The target is a putative Se/S carrier protein-like domain-containing protein from Photobacterium.

Target sequence: MEDSVTYIITFNSSHQALKAESKLKKAALLPKLISSPRAISSKCGFCIALEKCDWPNMTDTLKQLNVEYTHLYTRKLLNGVKHYDQQD

Starting nanobody, numbered sequentially rather than by an antibody scheme: QVQLQESGGGSVQAGGSLRLSCVASGSISSFPITDWYRQAPGKQRELVAGITSSGRTAYGDFVKGRFTISRDNAKNTVYLQMDSLKPEDTAVYYCAAIEPEGEDLFNAYWGHGTQVTVSS

In silico complex, binder last:
Amino acid sequence: MEDSVTYIITFNSSHQALKAESKLKKAALLPKLISSPRAISSKCGFCIALEKCDWPNMTDTLKQLNVEYTHLYTRKLLNGVKHYDQQD
Amino acid sequence: QVQLQESGGGSVQAGGSLRLSCVASGSISSFPITDWYRQAPGKQRELVAGITSSGRTAYGDFVKGRFTISRDNAKNTVYLQMDSLKPEDTAVYYCAAIEPEGEDLFNAYWGHGTQVTVSS
């Protein structure tokens, strides 16, 4: 179990992002629609943040929930600076 | 069925400003997200800006503070204020809106576009 992991999910469109948000809300994952970080290249201005996720493999979770997306990142704070690592 | 109409495009000298408008046939307060995109000849369509129904905004990387998206629910309009325009901003600008359609379903609607031309 990874405690306090922040996931960032990116999309090709606002349409895809809203569909994903709806599915994630139904699964009680508490998604937050946020402005896409500058460090992440994205064709959509919005992405989804998931915090305090207990699942060990978020990629498998997204597949199980039939969520369409572009990429999955983890976000970490290192010396007050946000770092993003692509997980897929 | 939602219809979107862009206006406010035109020709301007580099360094100038334009304000684009996107008017919706329905209430814009019902659209979770409204975006502005642009497409120049020979290039892929790219995000310029987006705004949520709660007022959260997002911008394409190239904007660098030069453009501001806003909405006026009373006028059913989303605006794009474009300042410090550059020749590379020359493109057709499109408004797009997402409308909920029943449970867990969303429809995307696009306007016809408005031409912006920036001369050096």

All structures and binding outcomes here are computed predictions, and none has been measured.

Is the I51F variant predicted to bind more strongly or more weakly than the template, meaning the best design so far? More weakly. The binder's Ile51, in CDR2, only grazes the target's Phe46, and phenylalanine does no more. The contacts leave the loss unexplained, though the ring may fit poorly within the nanobody itself.

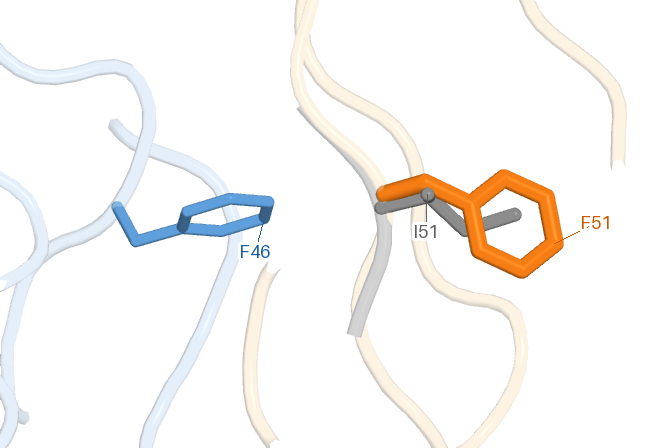
I51F beside the target's Phe46, with the old side chain gray, the new one orange and target residues blue. Here and below, any dashes link polar atoms that lie close in one sampled model; the text counts only contacts that most of the models share.

How would you characterise the impact of G50S+E103N on the bound state? It is predicted to be destabilised. In CDR2, Ser50 rests against the target's Phe46, which glycine hardly reached. In CDR3, however, neutral Asn103 gives up the salt bridge that Glu103 makes with the target's Lys26. Either swap could be responsible, and the template stays.

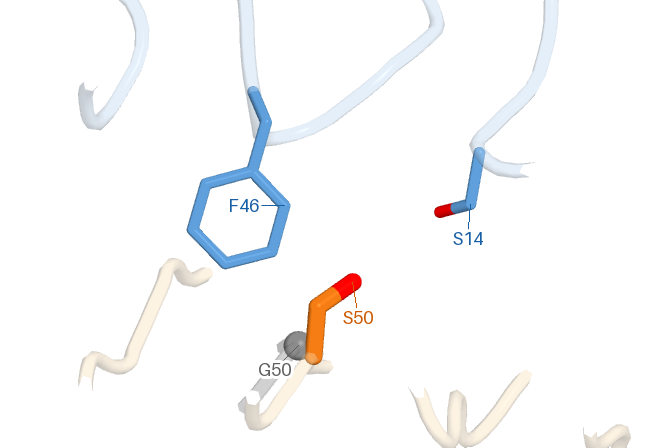
G50S with the target's Ser14 and Phe46.

Would R56I+E99Q+G102A hurt how this binder sticks to the target? No, it should help, according to the prediction. Arg56 in CDR2 hydrogen-bonds to the backbone of the target's Leu33 and lies against Ile34 and Phe46, whereas Ile56 merely brushes that area. The binder's Thr57 also loses its backbone hydrogen bond to the target's Ser35. CDR3 positions 99 and 102 make no lasting contact before or after, so the contacts do not explain the gain. All three swaps enter the template.

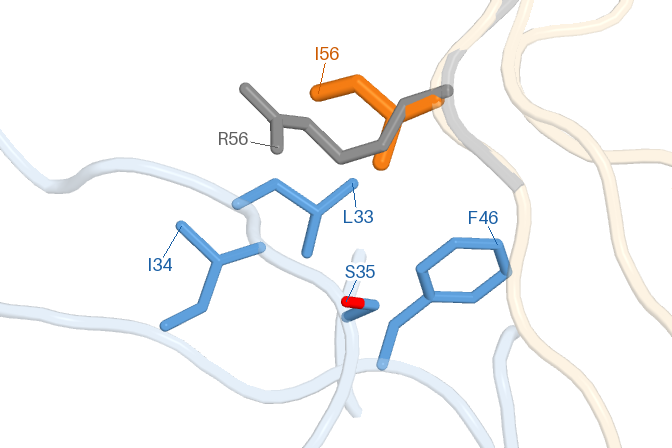
R56I with the target's Leu33, Ile34, Ser35 and Phe46.

How does I33Y+I98N+F106Y look for binding? Very poor: predicted binding deteriorates sharply. The variant has no reliable placement on the target. In the template, Ile33 of CDR1 and Ile98 and Phe106 of CDR3 surround the target's Leu18, with Ile33 also reaching Leu33 and Phe46. Adding polar groups throughout this hydrophobic cluster plausibly disrupts it, but no single swap can be blamed.

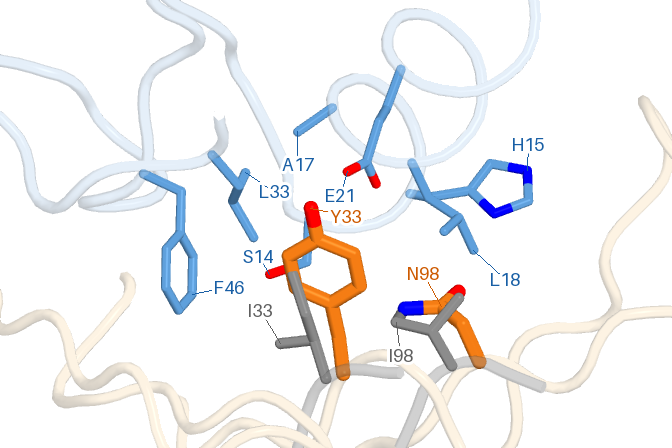
I33Y+I98N with target residues including Ser14, His15, Leu18, Leu33 and Phe46.

Would P100R help or hurt the interaction with the target? It is predicted to help. Pro100 in CDR3 has no consistent contact, while Arg100 lightly touches the target's Ser22, and the backbone of the binder's Glu103 gains a hydrogen bond to that serine. Removing proline's constraint may let the loop settle against the target's helix. This step isolates one swap, so P100R earns the credit and joins the template.

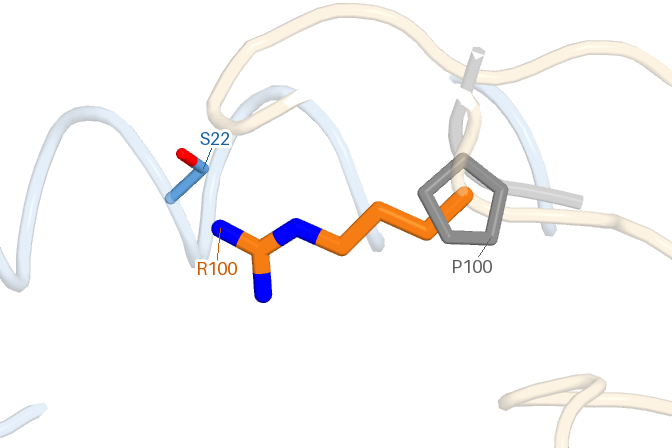
P100R with the target's Ser22.

Any binding benefit from G50D+F106L? None; it is a large predicted liability. Asp50 meets the target's Phe46 and hydrogen-bonds to Ser14, while the binder's Asp35 loses its own bond to that serine. Leu106 keeps the backbone bond to the target's His15 but, unlike phenylalanine, does not reach Ser22. New contacts elsewhere, including a salt bridge from the binder's Arg100 to the target's Glu21, do not compensate. Crowding two carboxylates near one serine may be costly.

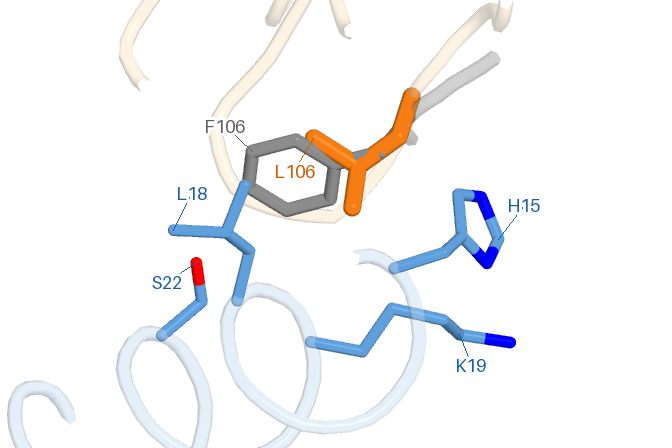
F106L with the target's His15, Leu18, Lys19 and Ser22.

Which better describes the T52P+A58H variant, a stronger binder than the template or a weaker one? A much weaker one, by prediction. Thr52 and Ala58 in CDR2 both lie against the target's Phe46, and Ala58 also meets Gly45. Neither replacement holds any contact, and the binder shifts position. Proline may distort the loop, or histidine may be too large for the space.

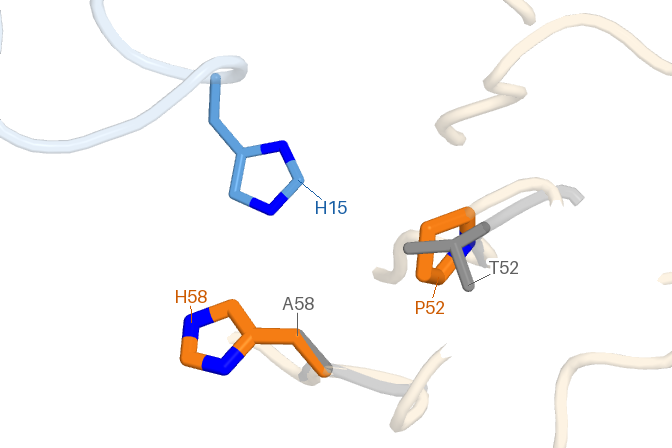
T52P+A58H with the target's His15, the template overlaid on the variant's pose.

What does G50T+I56L+E103S do to the bound state? The modelled complex is strongly destabilised. Thr50 and Leu56 both lean more fully on the target's Phe46, and the binder's Thr57 regains its bond to the target's Ser35. Ser103 keeps the backbone bond to the target's Ser22 but lacks glutamate's contact with Lys26. That loss, or crowding at position 50, may outweigh the added packing.

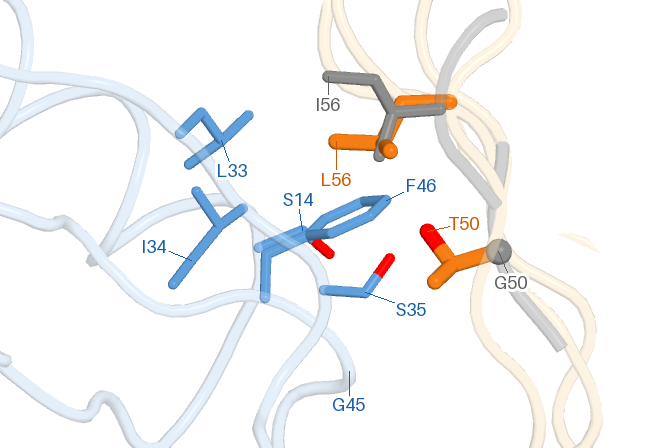
G50T+I56L with target residues including Ser14, Ile34, Ser35 and Phe46.

Would T52R hurt the binder's hold on the target? Yes, it is predicted to hurt badly. Arginine leaves the target's Phe46, where threonine sits, to lie along Leu33 and form a salt bridge with Glu21. Since this swap comes alone, the comparison is direct: a new charge pair does not make up for replacing the compact residue beside the aromatic ring.

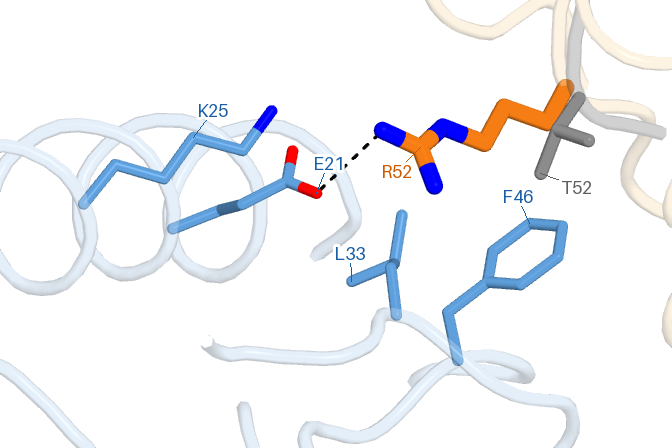
T52R with the target's Glu21, Lys25, Leu33 and Phe46.

How does I33V+I98D+F106H look for binding? Poor, with a steep predicted decline. The shorter Val33 no longer reaches the target's Leu33. Asp98 hydrogen-bonds to the target's His15, and His106 trades its backbone bond to His15 for a bond to Ser22, while the binder's Glu103 and Asp104 lose theirs to that serine. The new polar groups find partners, but probably make a poor covering for the target's hydrophobic Leu18.

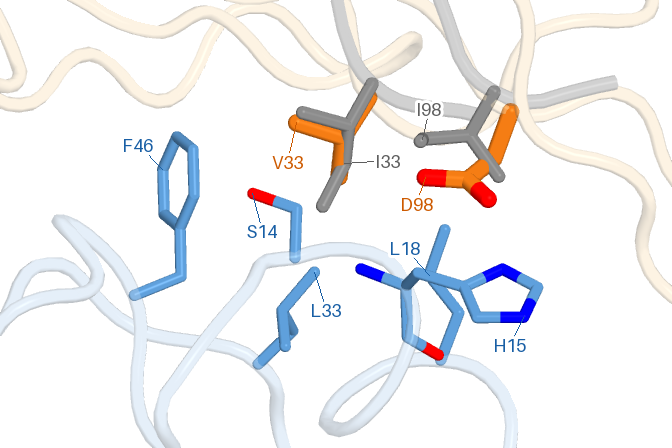
I33V+I98D with the target's Ser14, His15, Leu18, Leu33 and Phe46.

Would I56R+A58N+E103D help or hurt the interaction? The prediction is that it hurts. Restoring Arg56 recovers its bond to the backbone of the target's Leu33, and the Thr57 bond to the target's Ser35 returns too. Asn58 hydrogen-bonds to the backbone of the target's Gly45 but leaves Phe46, and the shorter Asp103 loses touch with the target's Lys26. Extra hydrogen bonds along this edge seem not to repay what is given up.

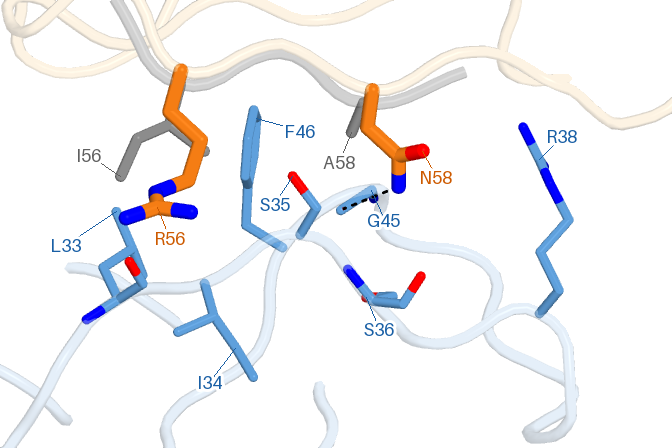
I56R+A58N with target residues including Leu33, Ile34, Ser35, Gly45 and Phe46.

Is there any binding benefit from A58M+I98T+E103Q? No, the combination is a major predicted liability. No dependable complex emerges, so only the old contacts offer clues. Methionine adds length where Ala58 fits against the target's Gly45 and Phe46, threonine puts a smaller, polar group beside the target's Leu18, and glutamine removes a negative charge near its Lys26. Any of these could contribute.

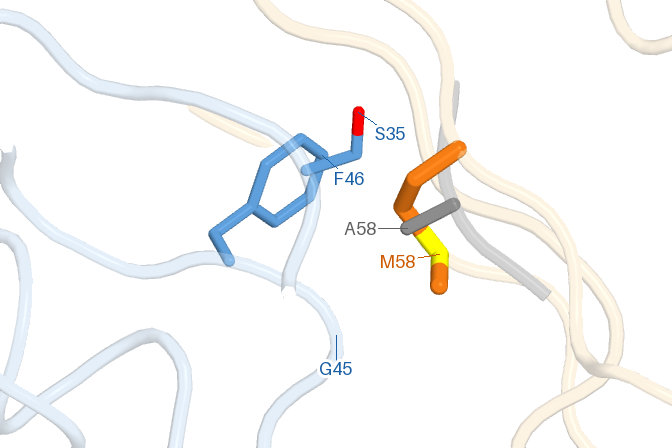
A58M with the target's Ser35, Gly45 and Phe46.

Is D35V+G50S expected to make a stronger binder than the template, or a weaker one? A far weaker one. Its position on the target is uncertain. Valine cannot supply the hydrogen bond from Asp35 in CDR1 to the target's Ser14, and serine adds bulk near the target's Phe46. G50S did less harm with a different partner on an earlier template, which casts suspicion on D35V without isolating it.

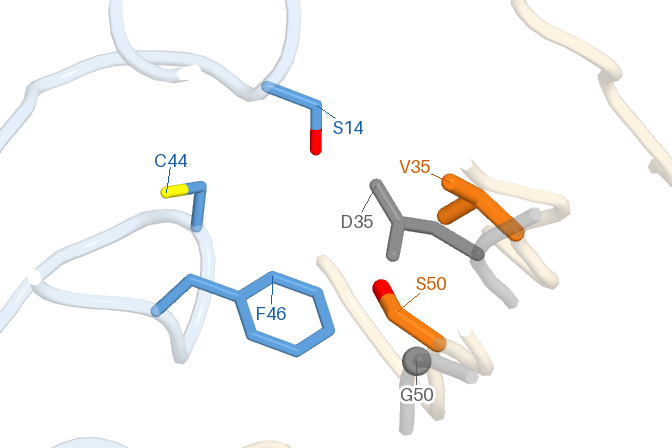
D35V+G50S with the target's Ser14, Cys44 and Phe46.

How would you characterise the effect of F31I+I98Y on the bound state? It is predicted to be stabilised. Position 31 in CDR1 makes no persistent contact with either side chain. Tyr98 meets the same target residues as isoleucine, namely Ser14, His15 and Leu18, and its flat ring may cover them more fully. That makes it the likelier contributor, although an indirect effect of Ile31 is possible. Both swaps pass into the template.

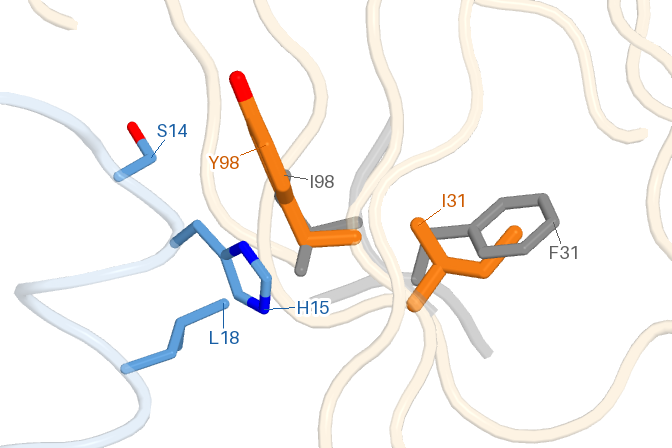
F31I+I98Y with the target's Ser14, His15 and Leu18.

Would T52S+L105I hurt how the binder sticks? No, likely no real effect on predicted binding. Ser52 only skims the target's Leu33 and Phe46, but the binder's Ile56 now settles against Phe46, perhaps making up for the missing methyl group. Position 105 in CDR3 has no regular contact either way. With no clear gain, the template is kept.

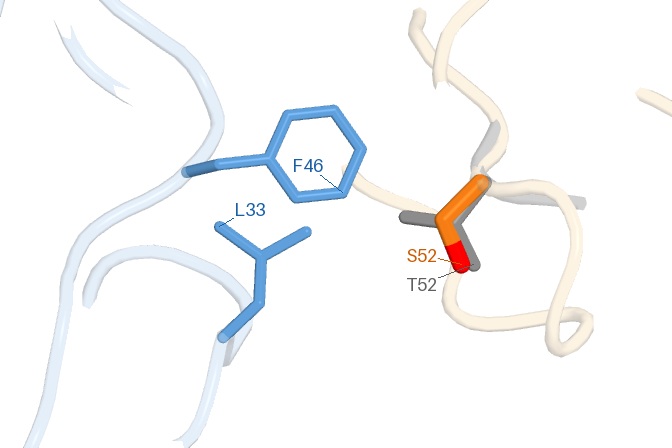
T52S with the target's Leu33 and Phe46.

How does G50R+Y98V look for binding? Very poor, as predicted binding falls a long way. The variant finds no trustworthy binding position. Arginine puts a long, charged chain where glycine sits beside the target's Phe46, and valine offers much less surface than tyrosine to the target's His15 and Leu18. Overfilling one site and underfilling the other are both plausible causes.

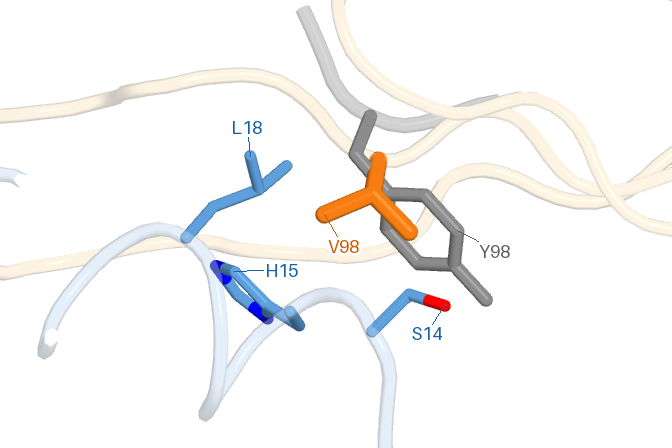
Y98V with the target's Ser14, His15 and Leu18, the variant overlaid on the template's pose.

Would I51V+T52I+Y98W help or hurt the interaction with the target? It is expected to hurt greatly. Again the binder's placement is unreliable. Val51 trims a residue that hardly meets the target, Ile52 replaces threonine's hydroxyl with more bulk next to the target's Phe46, and Trp98 enlarges the ring facing its His15 and Leu18. The effects cannot be separated, but larger hydrophobic residues are evidently no guarantee of a better fit.

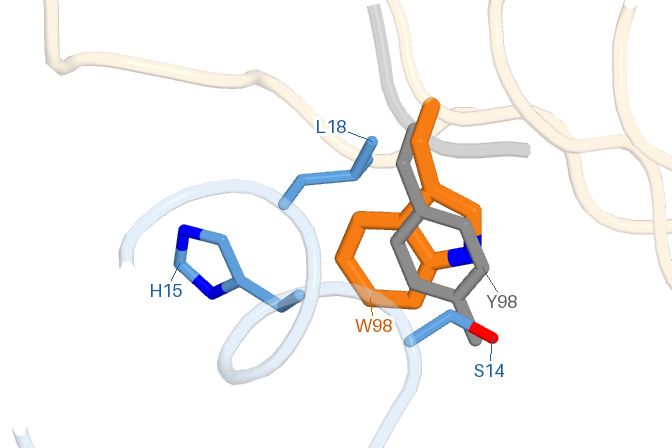
Y98W with the target's Ser14, His15 and Leu18.

The best design overall carries F31I+R56I+I98Y+E99Q+P100R+G102A. It is predicted to bind far better than the starting nanobody, with a confidently modelled interface.

Final sequence: QVQLQESGGGSVQAGGSLRLSCVASGSISSIPITDWYRQAPGKQRELVAGITSSGITAYGDFVKGRFTISRDNAKNTVYLQMDSLKPEDTAVYYCAAYQREAEDLFNAYWGHGTQVTVSS

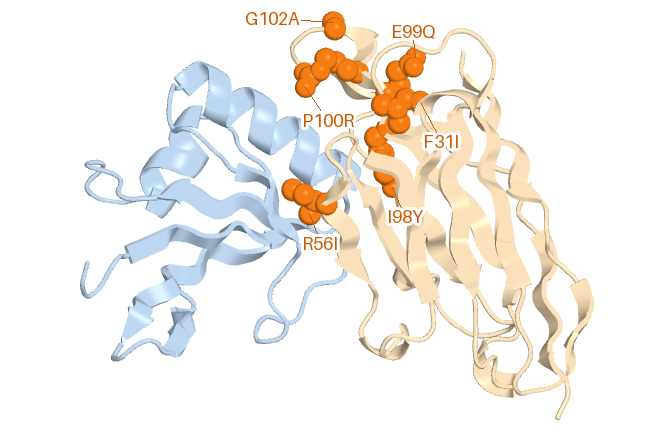
The whole final complex, with the target pale blue, the binder pale orange and side chains that differ from the start as orange spheres.

The predictions favor a binder that covers the target's Leu18 and Phe46 with closely fitting side chains. Around Leu18, that means the binder's Pro32, Ile33, Tyr98 and Phe106, with Ile33 also spanning across to the target's Leu33 and Phe46. Beside Phe46, they favor small residues: Gly50, threonine or serine at 52, and Ala58.

The favored polar contacts run from the binder's Asp35 to the target's Ser14, from Asp104 to Ser22 and Lys26, and from the backbones of Phe106 and Glu103 to His15 and Ser22 respectively. Arginine is preferred to proline at binder position 100, perhaps through loop shape.

The predictions argue against arginine at binder position 52 and phenylalanine at 51. Less directly, since these swaps always came with others, they argue against enlarging Gly50 or Ala58, replacing Glu103, or putting small or polar residues at 98. Above all, they discourage trading snug packing around the target's Leu18 and Phe46 for an extra hydrogen bond or salt bridge.